# A nanobody against the HicA-like protein YcfA

The surface this nanobody covers is a set of neighbouring strands and an acidic loop, with an aromatic side chain exposed among charged ones. It belongs to YcfA, a putative RNA-binding protein of the HicA-like mRNA interferase family from the Terrabacteria group.

Target sequence: MSPRQFPVCSGTDVVRALEKCGFEVVATRGSHCKLRQFAEDETRTVIVPLHDTLAVGTLASIVRQAGRTSERLRDLL

Starting nanobody: QVQLQESGGGLVQAGDSLRLSCAASGRTVSDLFVGWFRQAPGKEREFVAASGLHGTYGDSVKGRFTISRNNAKNTVYLQMNSLKPEDTAVYYCVAIYLEDDSEPTIPLEDLYWGQGTQVTVSS

In silico complex, binder last:
């Protein structure tokens, strides 16, 4: 059973996990990374702050942005 | 507005290679998130590839297809190697602007679509 809480992870850890889920880095602006994914019926966008340690609320927001990919993303964090 | 025109489709034998081109106009490809979808007769539309830092691929084409781009020609390419009869489909280039997407999801029908190019792979 996957807990709702996340381990401590960096922005780059999250970017790496999203790439494994089929997201592609499309831009990096200052301290944020934008990733996009073409899915079967929609395009998804996730913005990841590139901090060394992401706050829990930030991680939760990223998971919501991943849409239907969020379960796979949780498994990789 | 951006317009997309695919080319390079045709009839080939299993094991052959083809390169599809997606020429963009109205906007530079460096401002676009570009990808490829395909649709075989009687099947649902399938994700093929998306351009980006590394490129992402659908499971059925990973290792055989490579997406790339040439900014000077404002064109994105799909190199298709080791083609199989199962790759037979109409291939569509799609794009969305990189900037100012305030919504986390956008329906595929709201993307810019090319007209498609037919690829037929005979066994």
């Amino acid at each position: 059973m996957s807990p709702r809480q996340f381990p401590v992870c960096s922005g780059t850890d999250v970017v790496r996990a999203l790439e494994k889920c089929g997201f592609e880095v499309v831009a990096t602006r200052g301290s944020h990374c934008k990733l996009r994914q073409f899915a079967e019926d929609e395009t998804r966008t996730v913005i990841v702050p590139l901090h060394d340690t992401l706050a829990v609320g930030t991680l939760a927001s990223i998971v919501r942005q991943a849409g239907r990919t969020s379960e796979r993303l949780r498994d990789l964090l | 507005q951006v317009q997309l025109q695919e080319s390079g489709g045709g009839l080939v034998q299993a094991g052959d290679s083809l390169r599809l081109s997606c020429a963009a106009s109205g906007r530079t490809v460096s401002d676009l998130f570009v990808g490829w979808f395909r649709q075989a007769p009687g099947k649902e539309r399938e994700f093929v590839a998306a351009s980006g830092l590394h490129g992402t691929y659908g499971d059925s084409v990973k290792g055989r297809f490579t997406i790339s781009r040439n900014n000077a020609k404002n064109t994105v390419y799909l190199q298709m190697n080791s083609l199989k009869p199962e790759d037979t489909a109409v291939y569509y280039c799609v794009a969305i602007y990189l900037e100012d997407d305030s919504e986390p999801t956008i329906p595929l029908e709201d993307l810019y679509w090319g007209q498609g190019t037919q690829v037929t792979v005979s066994s």

Numbering runs sequentially along each chain rather than following an antibody scheme. All structures here are computed, and every change in binding is a prediction rather than a measurement.

At the start, the binder's Phe33, Phe37, Phe47, Ala50, Val94 and Leu111 gather around target Phe38. CDR2 lies against target Glu24, while CDR3 passes Lys34 and Arg36 and pairs its backbone with the target's Asp41, Thr43 and Thr45. Each step mutates the running best, initially this design, and is compared with it.

## The face around Glu24 and Phe38

Binder Ile96, in CDR3, only grazes target Arg36. Is I96T likely to be harmful to binding? No, likely neutral. Threonine makes the same glancing contact, so this position probably accepts either β-branched residue. The starting design remains the running best.

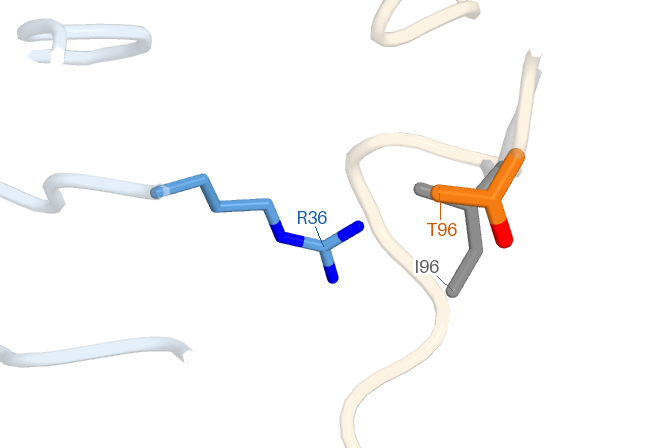
I96T beside target Arg36, with the old side chain in gray, the new one in orange and target residues in blue. These views use one predicted model apiece and draw its polar contacts as dashes; the text goes by what most predictions agree on, which may be fewer bonds.

Binder Thr56, in CDR2, rests on target Gly22 and Glu24. Tighter or looser predicted binding after T56R? Neither, really. Arginine keeps the Gly22 contact but leaves Glu24, forming no salt bridge despite the opposite charges. Thr56 stays.

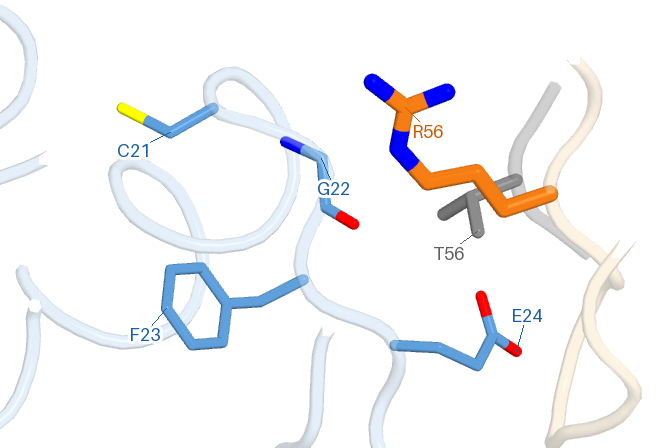
T56R with target Cys21, Gly22, Phe23 and Glu24.

Binder Gly52, also in CDR2, sits at the fringe of target Glu24 and Val25. Any predicted binding penalty from G52N? Yes, a penalty. The variant cannot be placed confidently on the target, so there are no new contacts to read. The loop may prefer glycine's backbone freedom, and Gly52 is kept.

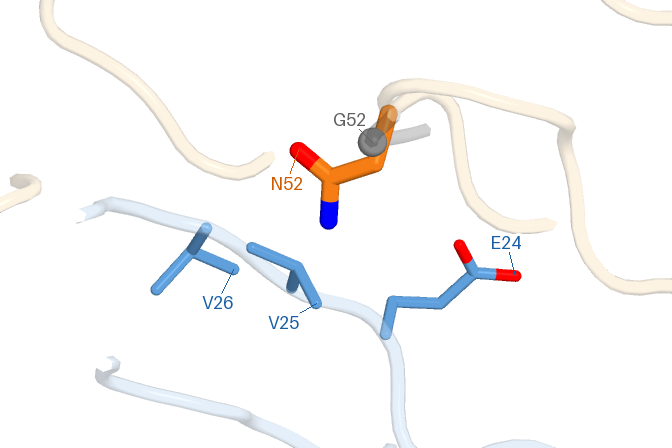
G52N with target Glu24, Val25 and Val26.

Binder Val34, in CDR1, brushes target Phe38. Is V34I likely to be harmful to binding? No, likely neutral. Isoleucine is just as peripheral, and although the binder's backbone bonds from Leu98 to Arg36 and from Leu108 to Asp41 disappear, the prediction hardly moves. The mutation is not carried forward.

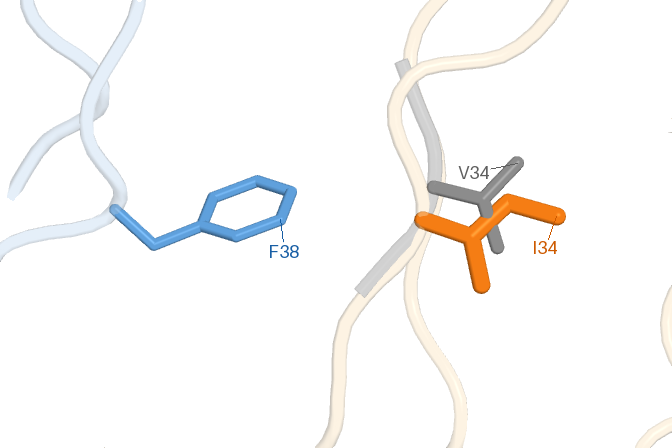
V34I beside target Phe38.

Next along CDR1, Gly35 also makes only slight contact with target Phe38. Tighter or looser predicted binding after G35Y? Much looser. No reliable binding geometry emerges. Glycine probably leaves the space that Phe38 occupies among the binder's hydrophobic side chains, and a tyrosine would crowd it. Gly35 stays.

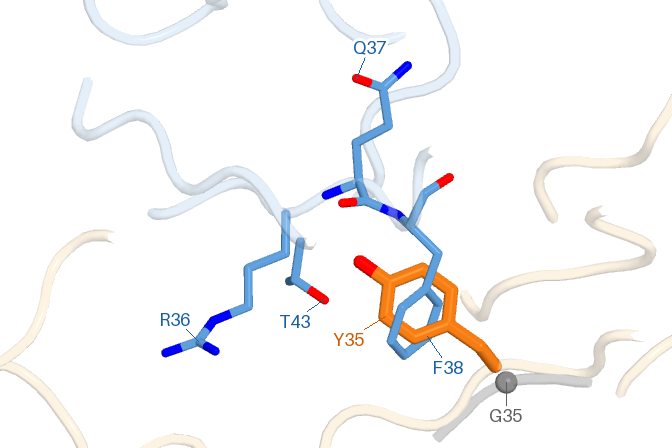
G35Y, laid onto the earlier design's pose, with target Arg36, Gln37, Phe38 and Thr43.

## From CDR2 across to the Asp41 loop

This step combines H54K in CDR2 with L98N and L108S in CDR3. His54 bonds through its backbone to target Glu24. Leu98 leans on target Val26 and makes backbone bonds to Lys34 and Arg36, while Leu108 lies over target Glu40, Asp41 and Glu42 and pairs its backbone with Asp41. Any predicted binding penalty from the three? None; it's a bonus.

Lys54 adds a salt bridge to target Glu19, and Asn98 gives up the Val26 contact, but all three positions keep their backbone bonds. Ser108 still touches Asp41, and its hydroxyl now bonds to the backbone of Asp41 and Glu42. A small polar group plausibly suits this acidic loop better than leucine does, though no single mutation can take the credit. The triple mutant becomes the running best.

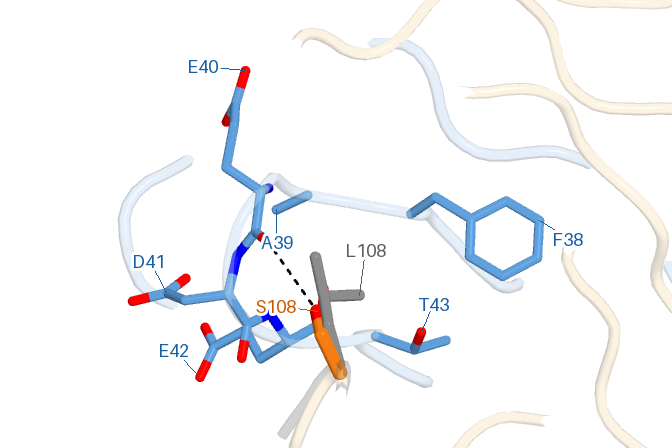
L108S with target Phe38, Ala39, Glu40, Asp41, Glu42 and Thr43.

Binder Phe33 now spreads over target Glu24, Val26, Arg36 and Phe38, Gly52 skirts Glu24 and Val25, and Ile106 pairs its backbone with target Thr43. Are F33S, G52Y and I106M together likely to be harmful to binding? Yes, likely very harmful. The complex no longer takes a dependable shape. Removing Phe33's broadly contacting ring is a plausible cause, but either other mutation could contribute, and all three are dropped.

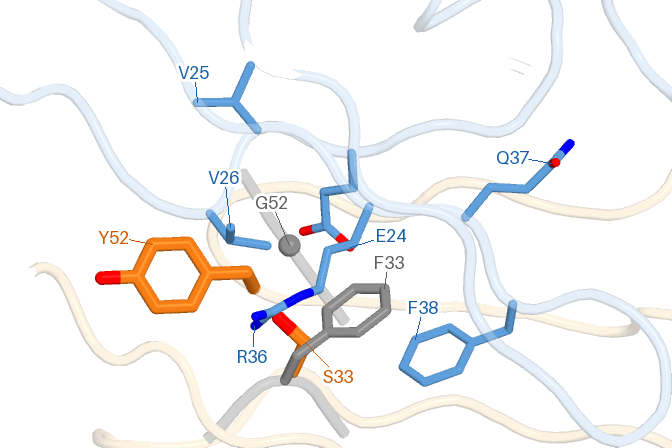
F33S and G52Y with target Glu24, Val25, Val26, Arg36, Gln37 and Phe38.

Binder Lys54 engages target Glu19 and Glu24, Asn98's backbone bonds to Lys34 and Arg36, and Ile106 pairs with Thr43. Tighter or looser predicted binding after K54Y, N98L and I106V? Much looser. The binder's placement becomes uncertain. Tyrosine cannot form the Glu19 salt bridge, yet the starting design sat on the target without that bridge and with Leu98, so the earlier contacts do not explain so large a fall. The running best is unchanged.

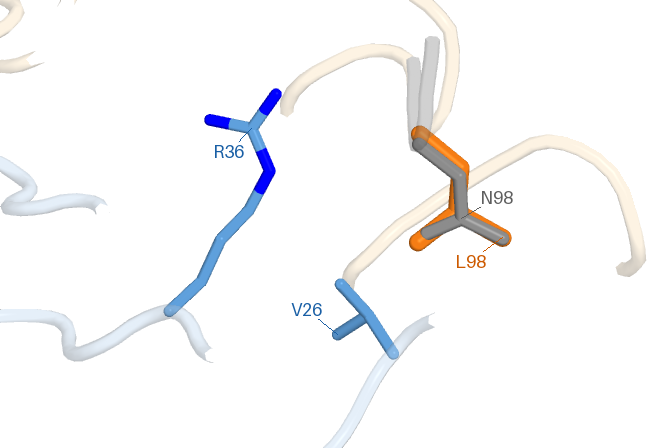
N98L with target Val26 and Arg36.

The next mutations are G52R, P104I and S108F. Gly52 lies lightly against target Glu24 and Val25, Pro104 pairs its backbone with target Thr45, and Ser108 hydrogen-bonds to the backbone of Asp41 and Glu42. Any predicted binding penalty? Yes, a penalty.

Here the contacts can be read. Arg52 lies on Glu24 and Val26 and hydrogen-bonds to both, so a large residue can fit at this position. Ile104 keeps its backbone pairing and adds packing on target Thr45 and Gln65. Phe108 covers Glu40 to Glu42 but loses serine's hydrogen bonds. Elsewhere, binder Asp100 trades a backbone bond to Arg36 for a salt bridge, and Asn98 lets go of Lys34. The lost polar bonds may outweigh the added packing, though the mutations cannot be separated. None is kept.

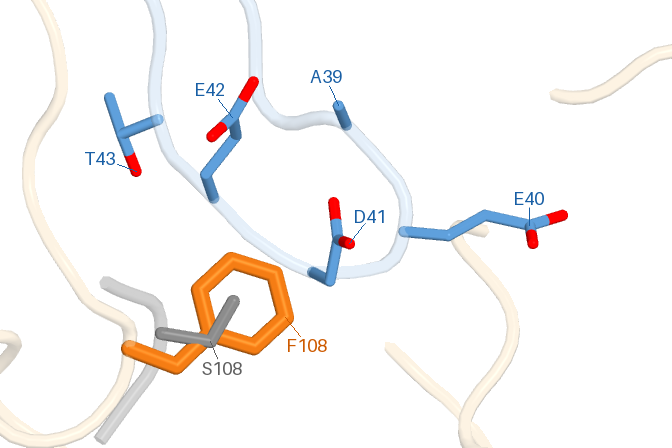
S108F with target Ala39, Glu40, Asp41, Glu42 and Thr43.

Binder Leu111, late in CDR3, presses against target Phe38. Is L111I likely to be harmful to binding? Yes, likely very harmful. No convincing complex is found. Isoleucine has the same atoms as leucine but branches closer to the backbone, which suggests that shape matters here as well as hydrophobicity. Leu111 stays.

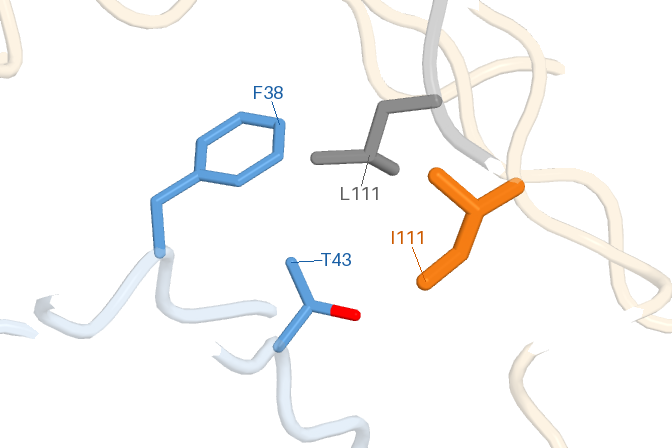
L111I with target Phe38 and Thr43.

Binder Gly55 bonds through its backbone to target Glu24, Pro107 grazes Asp41 and Glu42, and Ser108 bonds to the backbone of that same pair. Tighter or looser predicted binding after G55I, P107W and S108D? Much looser. The variant has no trustworthy position on the target. Aspartate may be repelled by the acidic loop, and replacing a glycine and a proline could reshape both binder loops. The cause remains open, and the set is discarded.

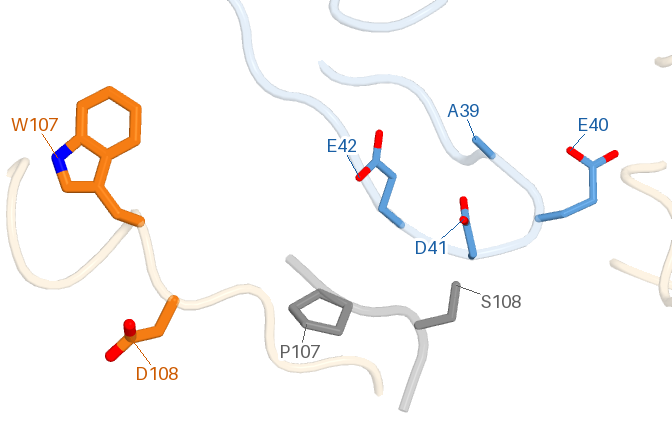
P107W and S108D, laid onto the earlier design's pose, with target Ala39, Glu40, Asp41 and Glu42.

## CDR3 and the target's strands

Binder Glu103, in CDR3, has no consistent contact with the target. Any predicted binding penalty from E103Y? None; it's a bonus. Tyrosine settles on target Thr45, Ile47 and Gln65 and hydrogen-bonds to Gln65. Its ring probably covers nonpolar surface that glutamate left unused, while its hydroxyl suits the glutamine.

Other contacts shift too. Binder Phe33 reaches Gln37, Asn98 reaches Val26 and Asp100's backbone bonds to Lys34, while Lys54's bond to Glu24 and Asp101's salt bridge to Lys34 are lost. E103Y joins the running best.

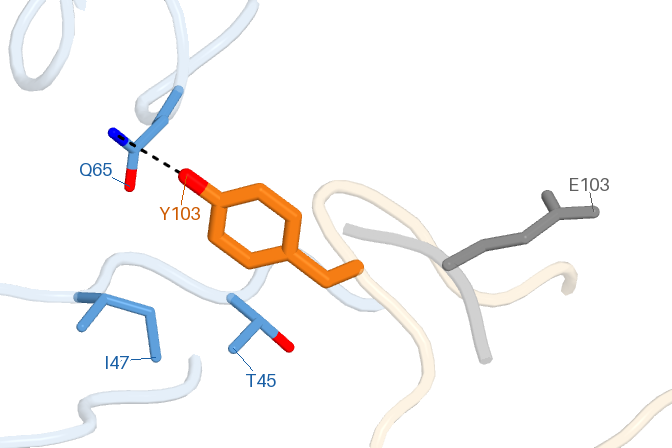
E103Y with target Thr45, Ile47 and Gln65.

Binder Gly52 just reaches target Glu24, and Thr56 rests on Gly22 and Glu24 with a backbone bond to the latter. Asn98 touches Val26 and bonds through its backbone to Lys34 and Arg36. Are G52F, T56L and N98D likely to be harmful to binding? Yes, likely very harmful. The binding arrangement is left unresolved. Aspartate looks a natural partner for Lys34 and Arg36, but any benefit may be swamped by placing two hydrophobic groups near Glu24. Individual effects are unknown, and none of the three is retained.

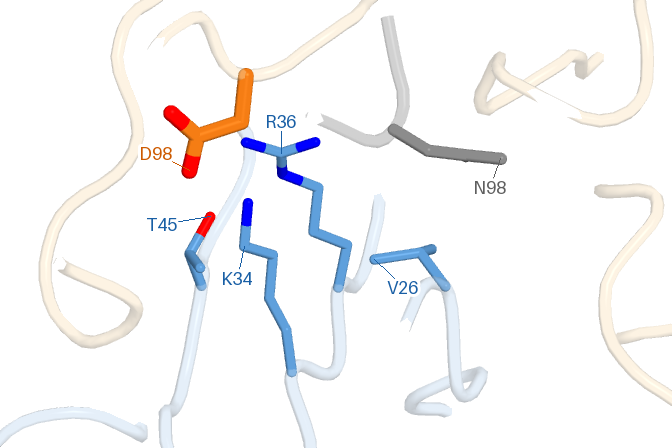
N98D, laid onto the earlier design's pose, with target Val26, Lys34, Arg36 and Thr45.

Binder Ile96 now sits against target Arg36, Leu111 against Phe38, and Gly52 at the edge of Glu24. Tighter or looser predicted binding after G52Q, I96Y and L111Y? Much looser. The binder finds no well-defined seat. The result is consistent with position 111 needing leucine's shape, although the other mutations may also interfere. The running best stands.

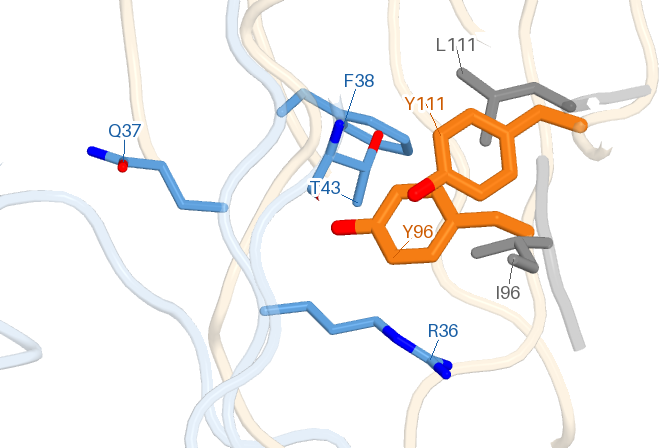
L111Y and I96Y, laid onto the earlier design's pose, with target Arg36, Gln37, Phe38 and Thr43.

## The acidic flanks at Glu24 and Asp41

In the running best, Leu53 of CDR2 makes only marginal contact with target Glu24. Any predicted binding penalty from L53R? None; it's a bonus. Arg53 hydrogen-bonds to Glu24 through its backbone, as Leu53 did in the starting design. No salt bridge appears, so the contacts explain the gain only partly, though a positive charge may suit the neighbourhood of target Glu19 and Glu24. L53R is carried forward.

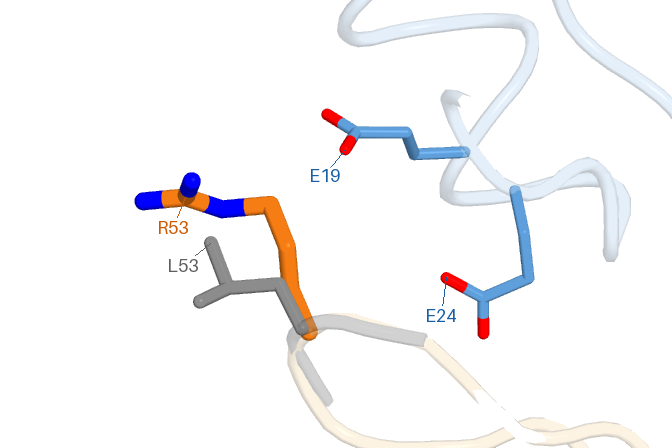
L53R with target Glu19 and Glu24.

Binder Ser108 touches target Asp41 and hydrogen-bonds to the backbone of Asp41 and Glu42. Is S108G likely to be harmful to binding? Yes, likely very harmful. Glycine holds no lasting contact with the target. Farther away, binder Phe37 leaves Ala39, and the backbone bonds from Tyr97 to Arg36 and from Asn98 to Lys34 vanish. Leucine, serine and phenylalanine all reach the acidic loop from here, so a side chain at this position probably helps anchor CDR3. Ser108 stays.

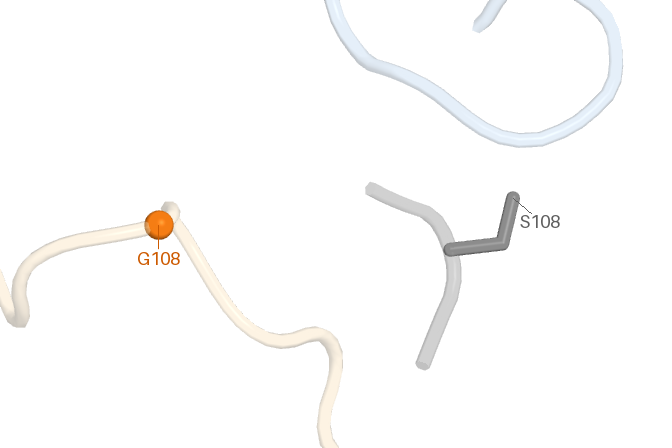
S108G, with the old binder laid onto the new pose and no target residue close enough to be drawn.

## The whole interface

The best design overall carries L53R, H54K, L98N, E103Y and L108S. It is predicted to bind far better than the starting nanobody, with moderate confidence in the modelled interface.

Final nanobody: QVQLQESGGGLVQAGDSLRLSCAASGRTVSDLFVGWFRQAPGKEREFVAASGRKGTYGDSVKGRFTISRNNAKNTVYLQMNSLKPEDTAVYYCVAIYNEDDSYPTIPSEDLYWGQGTQVTVSS

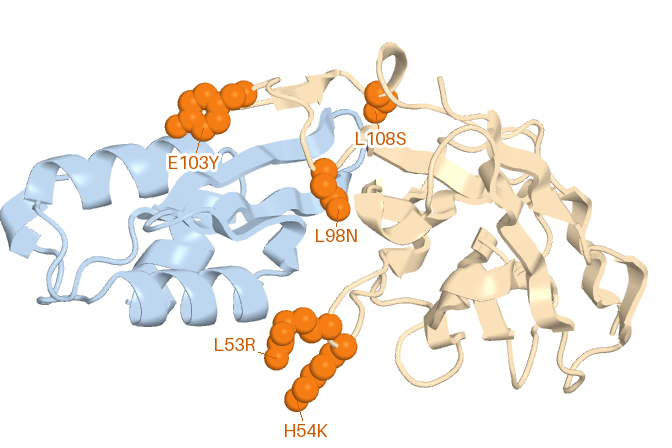
The final complex, with the target in pale blue, the binder in pale orange and side chains that differ from the start as orange spheres.

The predictions favor a closely fitted hydrophobic pocket for target Phe38, lined by binder Phe33, Phe37, Phe47, Ala50, Val94 and Leu111. They argue against bulk at Gly35 and against even a conservative replacement of Leu111.

Around target Glu24, they favor a CDR2 that offers backbone hydrogen bonds from positions 53, 55 and 56, with arginine at 53. Lys54 arrives only as part of a group, and its Glu19 salt bridge is absent from the final model. Positive charge is no general recipe, since arginine at 56 brings no predicted gain. Glycine is the safest choice at 52, where every variant carrying a replacement fares worse, though only asparagine is tried alone.

Along CDR3, the predictions favor backbone bonds to target Lys34, Arg36, Thr43 and Thr45, a tyrosine at 103 to cover Thr45, Ile47 and Gln65, and a small hydrogen-bonding side chain at 108 to hold the backbone of Asp41 and Glu42. Removing that side chain is strongly disfavored, and the variants carrying an aromatic or acidic residue there, each among other mutations, also fall behind.